# A minibinder for a bacterial DUF2867 domain-containing protein

Target sequence: MNDNYDYIDCFEEKINSTSVDISKVMLAFFESSPKWVDVLFKIRNKIVSLFGLKNEVLDIDKIILPFKVGDKVGFFKVFEAYDNEIVVGEDDAHLDFRVSILLDKKKGNLLSVKTMVNFNNTFGKLYFFLIRPFHIIIVRTIIRNMKRKLEIARKFQI

Starting binder: SNEAERKFLLENVKATLILAEAVREEMRRRREEEDDEEDEEEEEEEEEFEAAFSAFKQDNAEYLAELQ

Structures and outcomes alike are computed rather than measured, with each effect drawn from a comparison of predicted interfaces.

## Along the binder's two helices

Round 1 puts isoleucine in place of Phe8 and serine in place of Ala52. Neither old residue has assignable contacts, because the starting design, our incumbent, has no reliable placement on the target. The variant's predicted affinity is similar. Its placement is also uncertain, and neither change is kept.

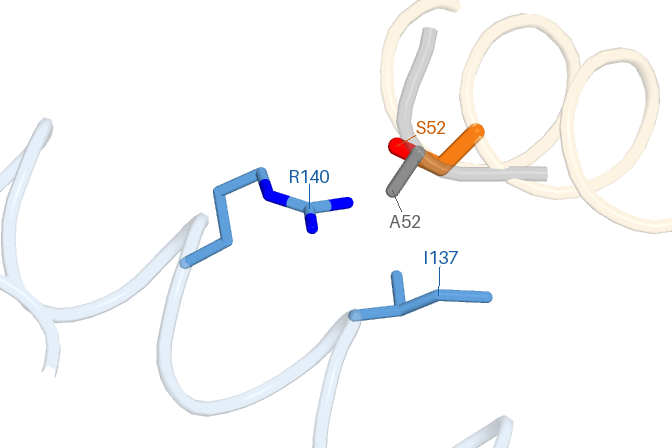
Serine in place of Ala52 near target Ile137 and Arg140, with the old side chain gray, the new one orange and target residues blue. These views use one predicted model apiece and draw its polar contacts as dashes; the description keeps to bonds found in a majority of the models.

Round 2 tries lysine in place of Glu11 and proline in place of Ala61, both without known partners. With these changes, modelled affinity stays about where it was. No clear docking emerges, and the incumbent stands.

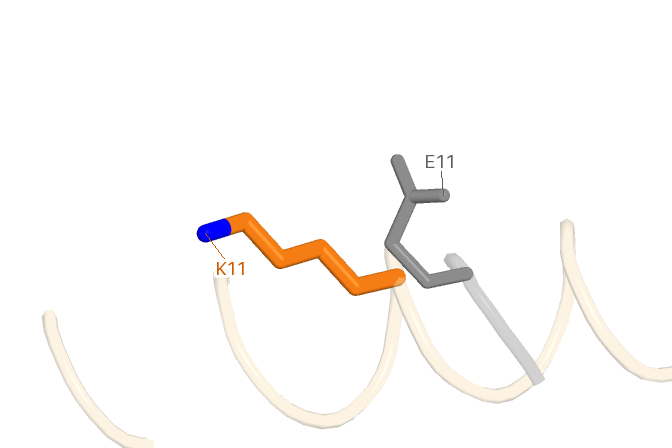
Lysine in place of Glu11, with no target residue close enough to draw.

For round 3, consider methionine in place of Phe8 and tryptophan in place of Glu44, again without prior contacts. The pair tends to leave predicted binding alone. Trp44 lies against target Arg144, Asn145 and Arg148, and Met8 grazes target Leu126, but contacts need not bring a gain. Neither change is kept.

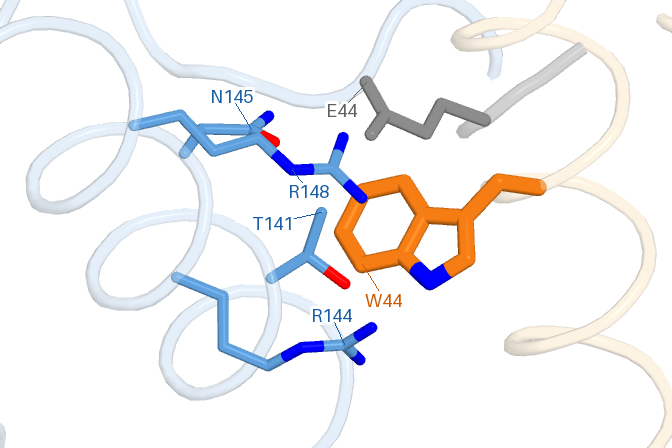
Tryptophan in place of Glu44, near target Thr141, Arg144, Asn145 and Arg148.

Round 4 tests methionine in place of Phe8 alone. Predicted affinity is similar to that of the incumbent, which stays. The placement is uncertain again, suggesting that the previous round's contacts depend on Trp44.

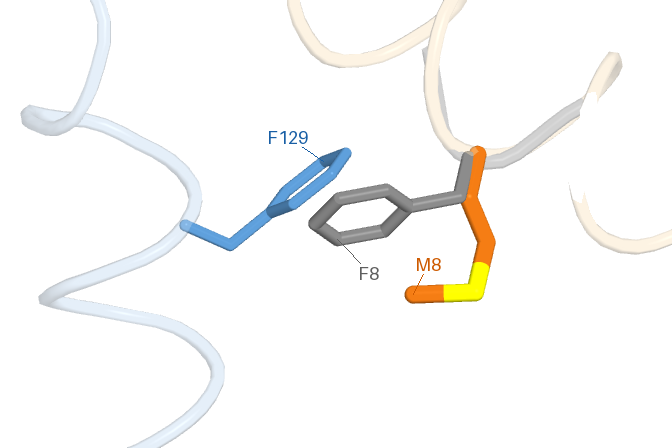
An overlay of methionine in place of Phe8, near target Phe129.

Round 5 puts valine in place of Asn12 and asparagine in place of Glu46, neither with established contacts. With both, predicted affinity rises, giving a new incumbent. Val12 rests on target Tyr127 and Leu130, while Asn46 brushes target Trp36. Either the added nonpolar contact or the removal of a charge from a very acidic stretch could be responsible.

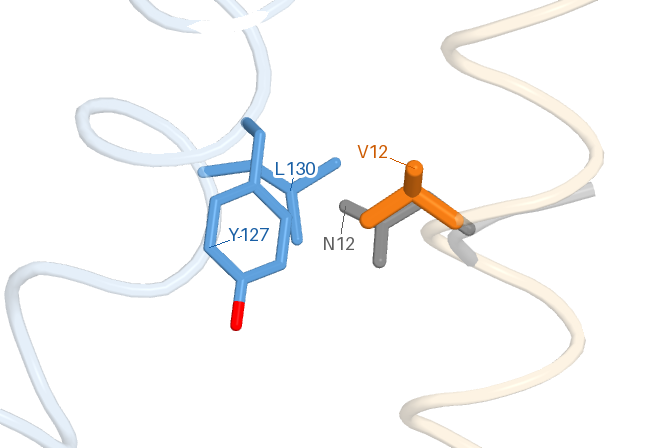
An overlay of valine in place of Asn12, near target Tyr127 and Leu130.

## The second helix and the start of the first

For round 6, consider aspartate in place of Glu45 and isoleucine in place of Phe49. Glu45 lies against target Pro34 and Thr141 and hydrogen-bonds to target Asn145 and the Lys35 backbone, while Phe49 meets target Trp36 and Phe134. The pair greatly worsens predicted binding and is dropped. The binder loses its defined placement, perhaps because aspartate falls short of those hydrogen bonds, or because isoleucine cannot replace a ring among aromatic neighbours.

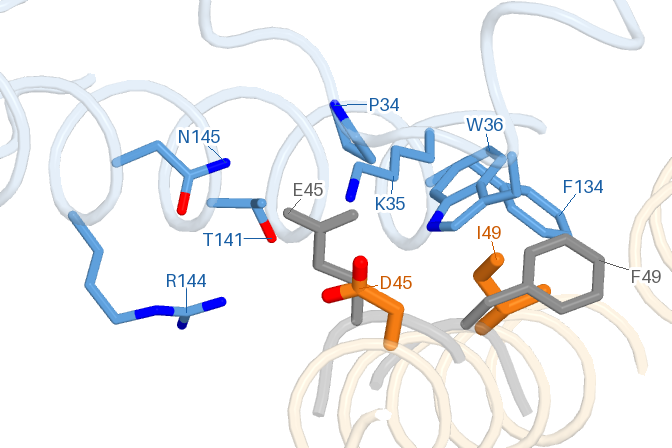
An overlay of aspartate in place of Glu45 and isoleucine in place of Phe49, near target Lys35, Trp36, Phe134 and Asn145.

Round 7 puts alanine in place of Glu5, which leans on target Thr122 and Leu126. The variant's predicted affinity is similar. Ala5 only skims target Leu126, so the glutamate's contacts probably contribute little. The incumbent keeps Glu5.

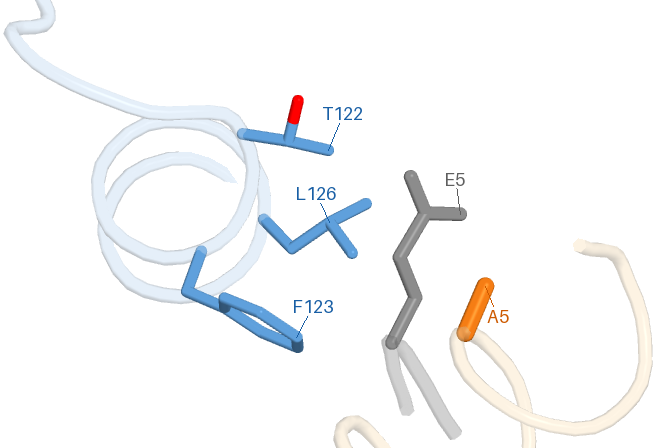
Alanine in place of Glu5, near target Thr122, Phe123 and Leu126.

Round 8 tries arginine in place of Glu5, beside target Thr122 and Leu126, and tryptophan in place of Phe49, beside target Trp36 and Phe134. With these, modelled affinity falls sharply, and both are discarded. No dependable docking remains. Since position 5 tolerates alanine, the bulkier ring at 49 is the likelier cause, although arginine is not cleared.

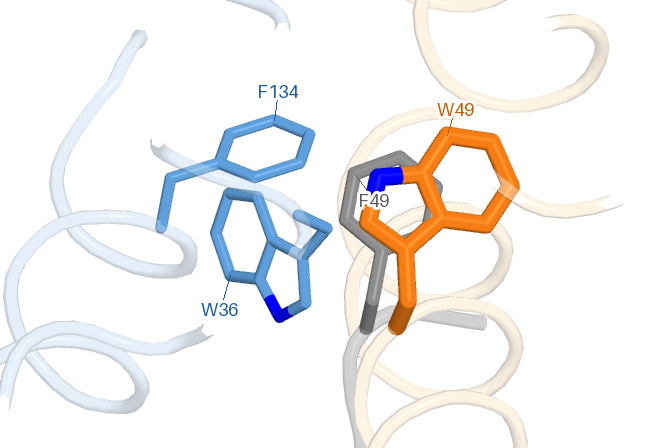
An overlay of tryptophan in place of Phe49, near target Trp36 and Phe134.

For round 9, consider tryptophan in place of Asp59, which has no consistent target partner. The change tends to worsen predicted binding and is not kept. The binder's placement becomes uncertain, which the contacts do not explain.

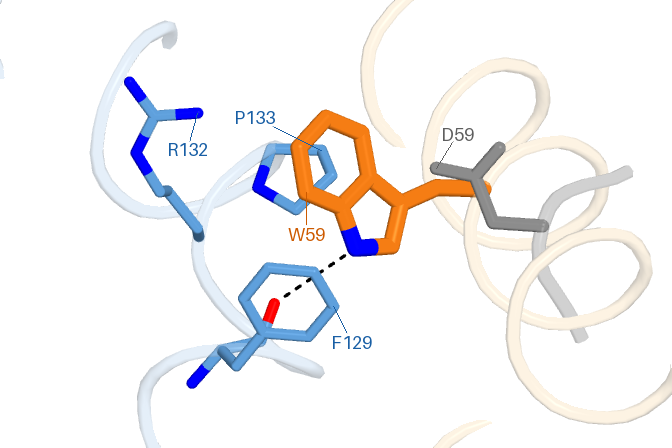
Tryptophan in place of Asp59, near target Phe129, Arg132 and Pro133.

Round 10 puts isoleucine in place of Thr16 and aspartate in place of Glu48. Thr16 grazes target Leu130, Ile131 and Phe134, while Glu48 hydrogen-bonds to target Thr141 and forms a salt bridge with target Arg144. Predicted affinity is higher, and both changes carry forward. Ile16 settles against target Ile131 and Phe134. Asp48 keeps the salt bridge and trades the hydrogen bond for contact with target Ile137, while Val12 leaves target Tyr127. Isoleucine plausibly suits its greasy surroundings better than threonine, but neither change is tested alone.

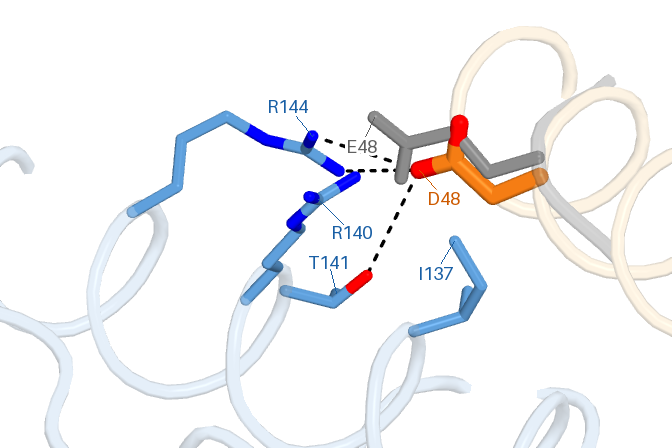
Aspartate in place of Glu48, near target Ile137, Arg140, Thr141 and Arg144.

Round 11 tries threonine in place of Glu5 and tryptophan in place of Glu45. Glu5 still meets target Thr122 and Leu126. Glu45 touches target Pro34 and Thr141 and hydrogen-bonds with target Lys35, Trp36 and Asn145. With this pair, predicted affinity falls steeply, so the incumbent stays. The variant cannot be placed reliably, as in round 6, which suggests that Glu45's hydrogen bonds help position the binder.

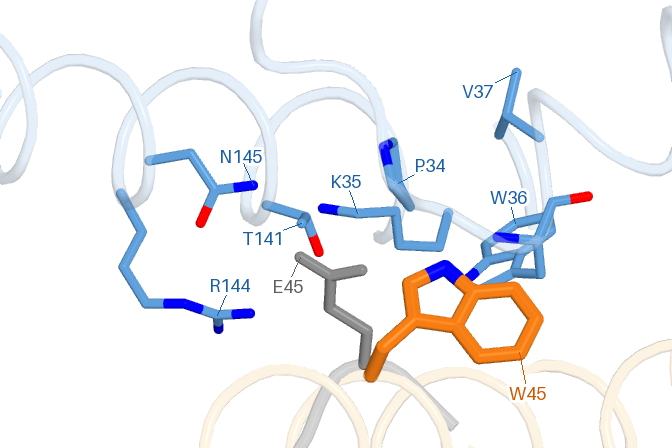
An overlay of tryptophan in place of Glu45, near target Pro34, Lys35, Trp36, Thr141 and Asn145.

## The first helix and the target's nonpolar surface

For round 12, consider asparagine in place of Val12, which now rests only on target Leu130. This return to the starting residue greatly improves predicted binding and joins the incumbent. Asn12 just brushes target Tyr127 and Leu130, Leu19 gains target Leu40, and Ile16 loses target Phe134. The local contacts do not explain so large a gain, though the helix may sit differently. In hindsight, Asn46 may have driven round 5, but the surrounding sequence has since changed.

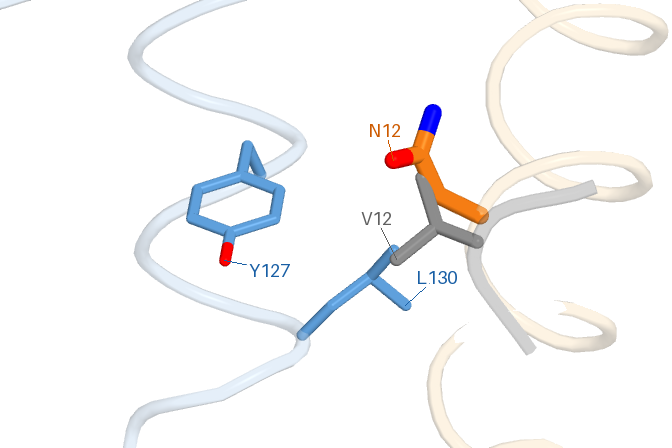
Asparagine in place of Val12, near target Tyr127 and Leu130.

Round 13 puts methionine in place of Ala20, which has no lasting target contact, and asparagine in place of Asp59, which now grazes target Pro133. The variant's predicted affinity is higher, making it the incumbent. Met20 reaches target Leu40 and Phe134, Asn59 still grazes target Pro133, and Phe49 gives up target Phe134. The long, flexible methionine probably fills a nonpolar gap, though losing the charge at 59 may also help.

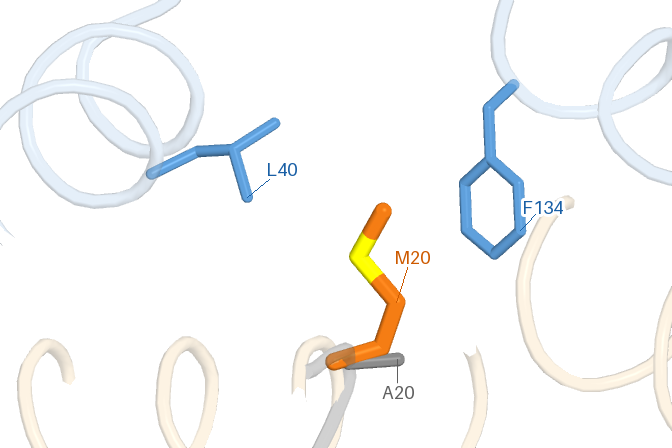
Methionine in place of Ala20, near target Leu40 and Phe134.

Round 14 tries lysine in place of Phe8 and tyrosine in place of Ala52. Phe8 sits among target Phe123, Leu126 and Tyr127, and Ala52 against target Pro133, Phe134 and Ile137. With both changes, modelled affinity falls sharply, and neither is kept. Lys8 finds no stable partner, and Glu5 and Leu9 slip off target Leu126. Tyr52 touches target Pro133 and Ile137 and hydrogen-bonds to that proline's backbone, while binder Arg30 and Glu41 gain polar contacts. These apparently cannot offset a lost aromatic anchor, crowding at 52, or both.

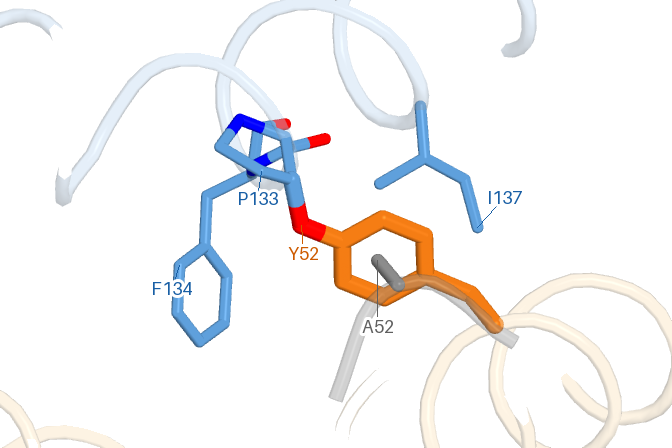
Tyrosine in place of Ala52, near target Pro133, Phe134 and Ile137.

For round 15, consider isoleucine in place of Phe8, in that same cluster, and tryptophan in place of Ala22, which skims target Ile43. The pair greatly worsens predicted binding and is dropped. Trp22 lies against target Ile43, but Ile8 retains only target Phe123, and Glu5 loses its contacts. Isoleucine may be too small to span the cluster, although tryptophan could share the blame. It probably cost nothing in round 1 because there was no settled interface to disturb.

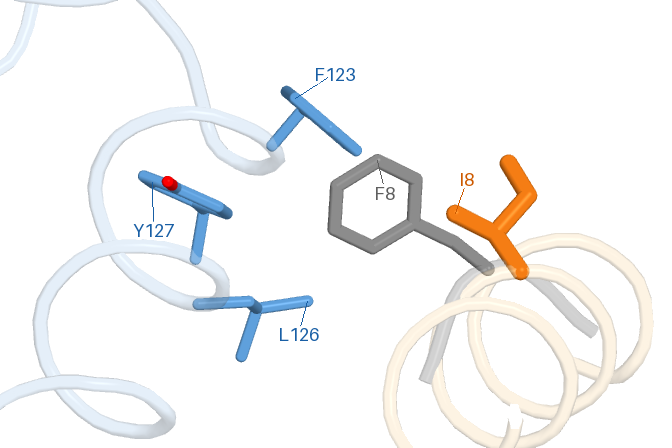
Isoleucine in place of Phe8, near target Phe123, Leu126 and Tyr127.

Round 16 puts phenylalanine in place of Glu26 and tryptophan in place of Arg30. Both old residues touch target Val39, and Arg30 sits near the like charge of target Lys42. Predicted affinity is similar, so the incumbent stays. Phe26 keeps target Val39, binder Val23 gains it, and Trp30 makes no sustained contact. Relief of charge repulsion may balance lost packing, or these positions may matter little.

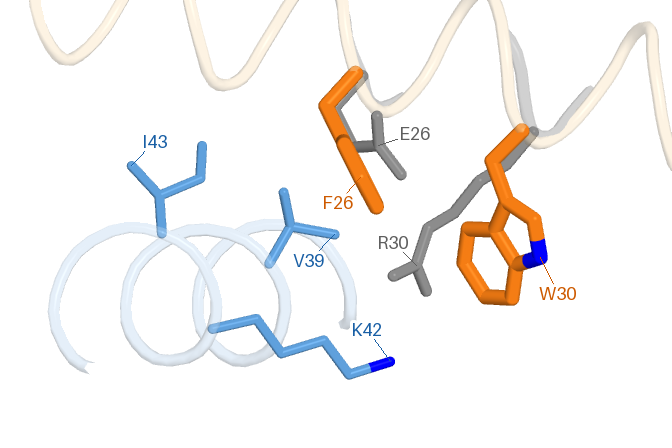
Tryptophan in place of Arg30 and phenylalanine in place of Glu26, near target Val39, Lys42 and Ile43.

Round 17 tries isoleucine in place of Leu9, which spans target Leu126 and Leu130, and leucine in place of Ala52, against target Pro133, Phe134 and Ile137. With these, predicted affinity falls, and both are set aside. Ile9 holds only target Leu126, while Leu52 adds target Trp36. Despite other new contacts, binder Ile16, Met20 and Phe53 lose target Ile131, Leu40 and Phe134, respectively. Extra bulk at 52 may displace its neighbours, though the loss at 9 could also matter.

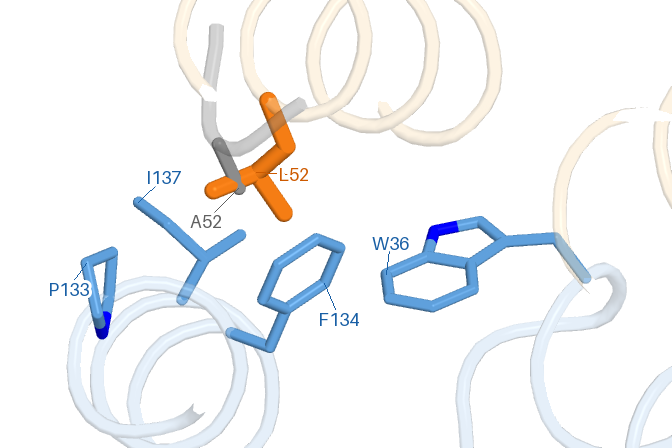
Leucine in place of Ala52, near target Trp36, Pro133, Phe134 and Ile137.

For round 18, consider arginine in place of Leu9, on target Leu126 and Leu130, and glycine in place of Ile16, on target Leu130 and Ile131. The pair greatly worsens predicted binding and is rejected. Neither new residue holds a target contact, and Val13 loses target Leu130. A charge probably suits this oily patch poorly, while glycine removes a side chain and may loosen the helix.

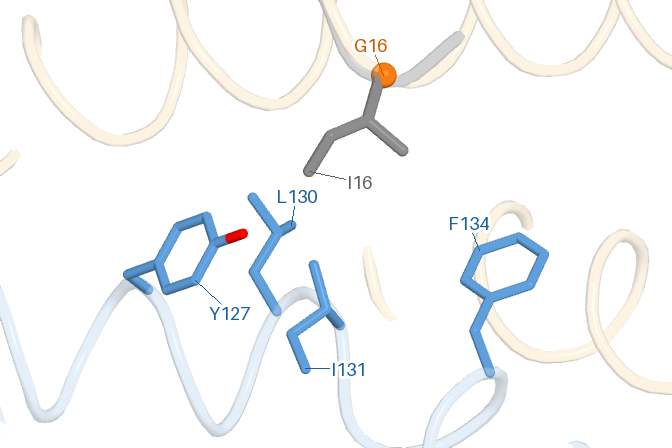
Glycine in place of Ile16, near target Tyr127, Leu130, Ile131 and Phe134.

## The whole interface

The best design is the incumbent from round 13, which differs from the start by Ile16, Met20, Asn46, Asp48 and Asn59. Its interface is confidently modelled, and its predicted binding is far better than the start's.

Final binder: SNEAERKFLLENVKAILILMEAVREEMRRRREEEDDEEDEEEEEENEDFEAAFSAFKQNNAEYLAELQ

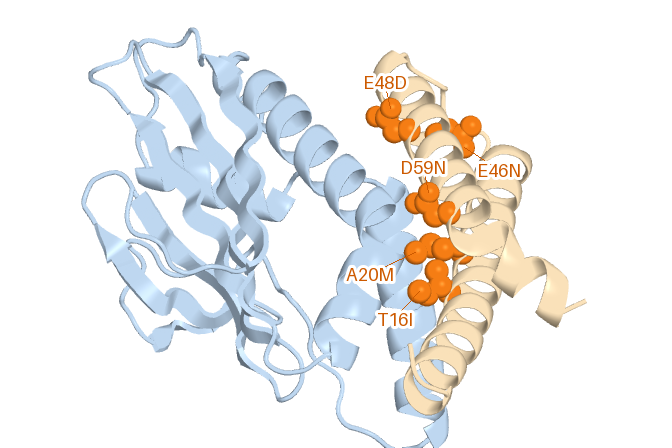
The final complex, with the target pale blue, the binder pale orange and side chains that differ from the start as orange spheres.

The predictions favor a nonpolar stripe along the binder's first helix: an aromatic Phe8 against target Phe123, Leu126 and Tyr127, aliphatic Leu9, Val13 and Ile16 around target Leu130, and Leu19, Met20, Val23 and Met27 over the patch around target Trp36 and Leu40. Position 12 is an exception, where asparagine beats valine in the direct comparison.

On the second helix, they favor a hydrogen-bonding Glu45, phenylalanine at 49 against target Trp36, and a small Ala52, with Phe53 and Phe56 on target Phe134. Acidic residues at 41, 42, 44 and 48 complement target Lys35, Arg144 and Arg148.

They disfavor tryptophan at 59, replacing Glu45 or Phe49, enlarging Ala52, and putting charged or smaller side chains at 8, 9 or 16. All but the first of these cautions rest on paired changes, so the share of each position remains an inference.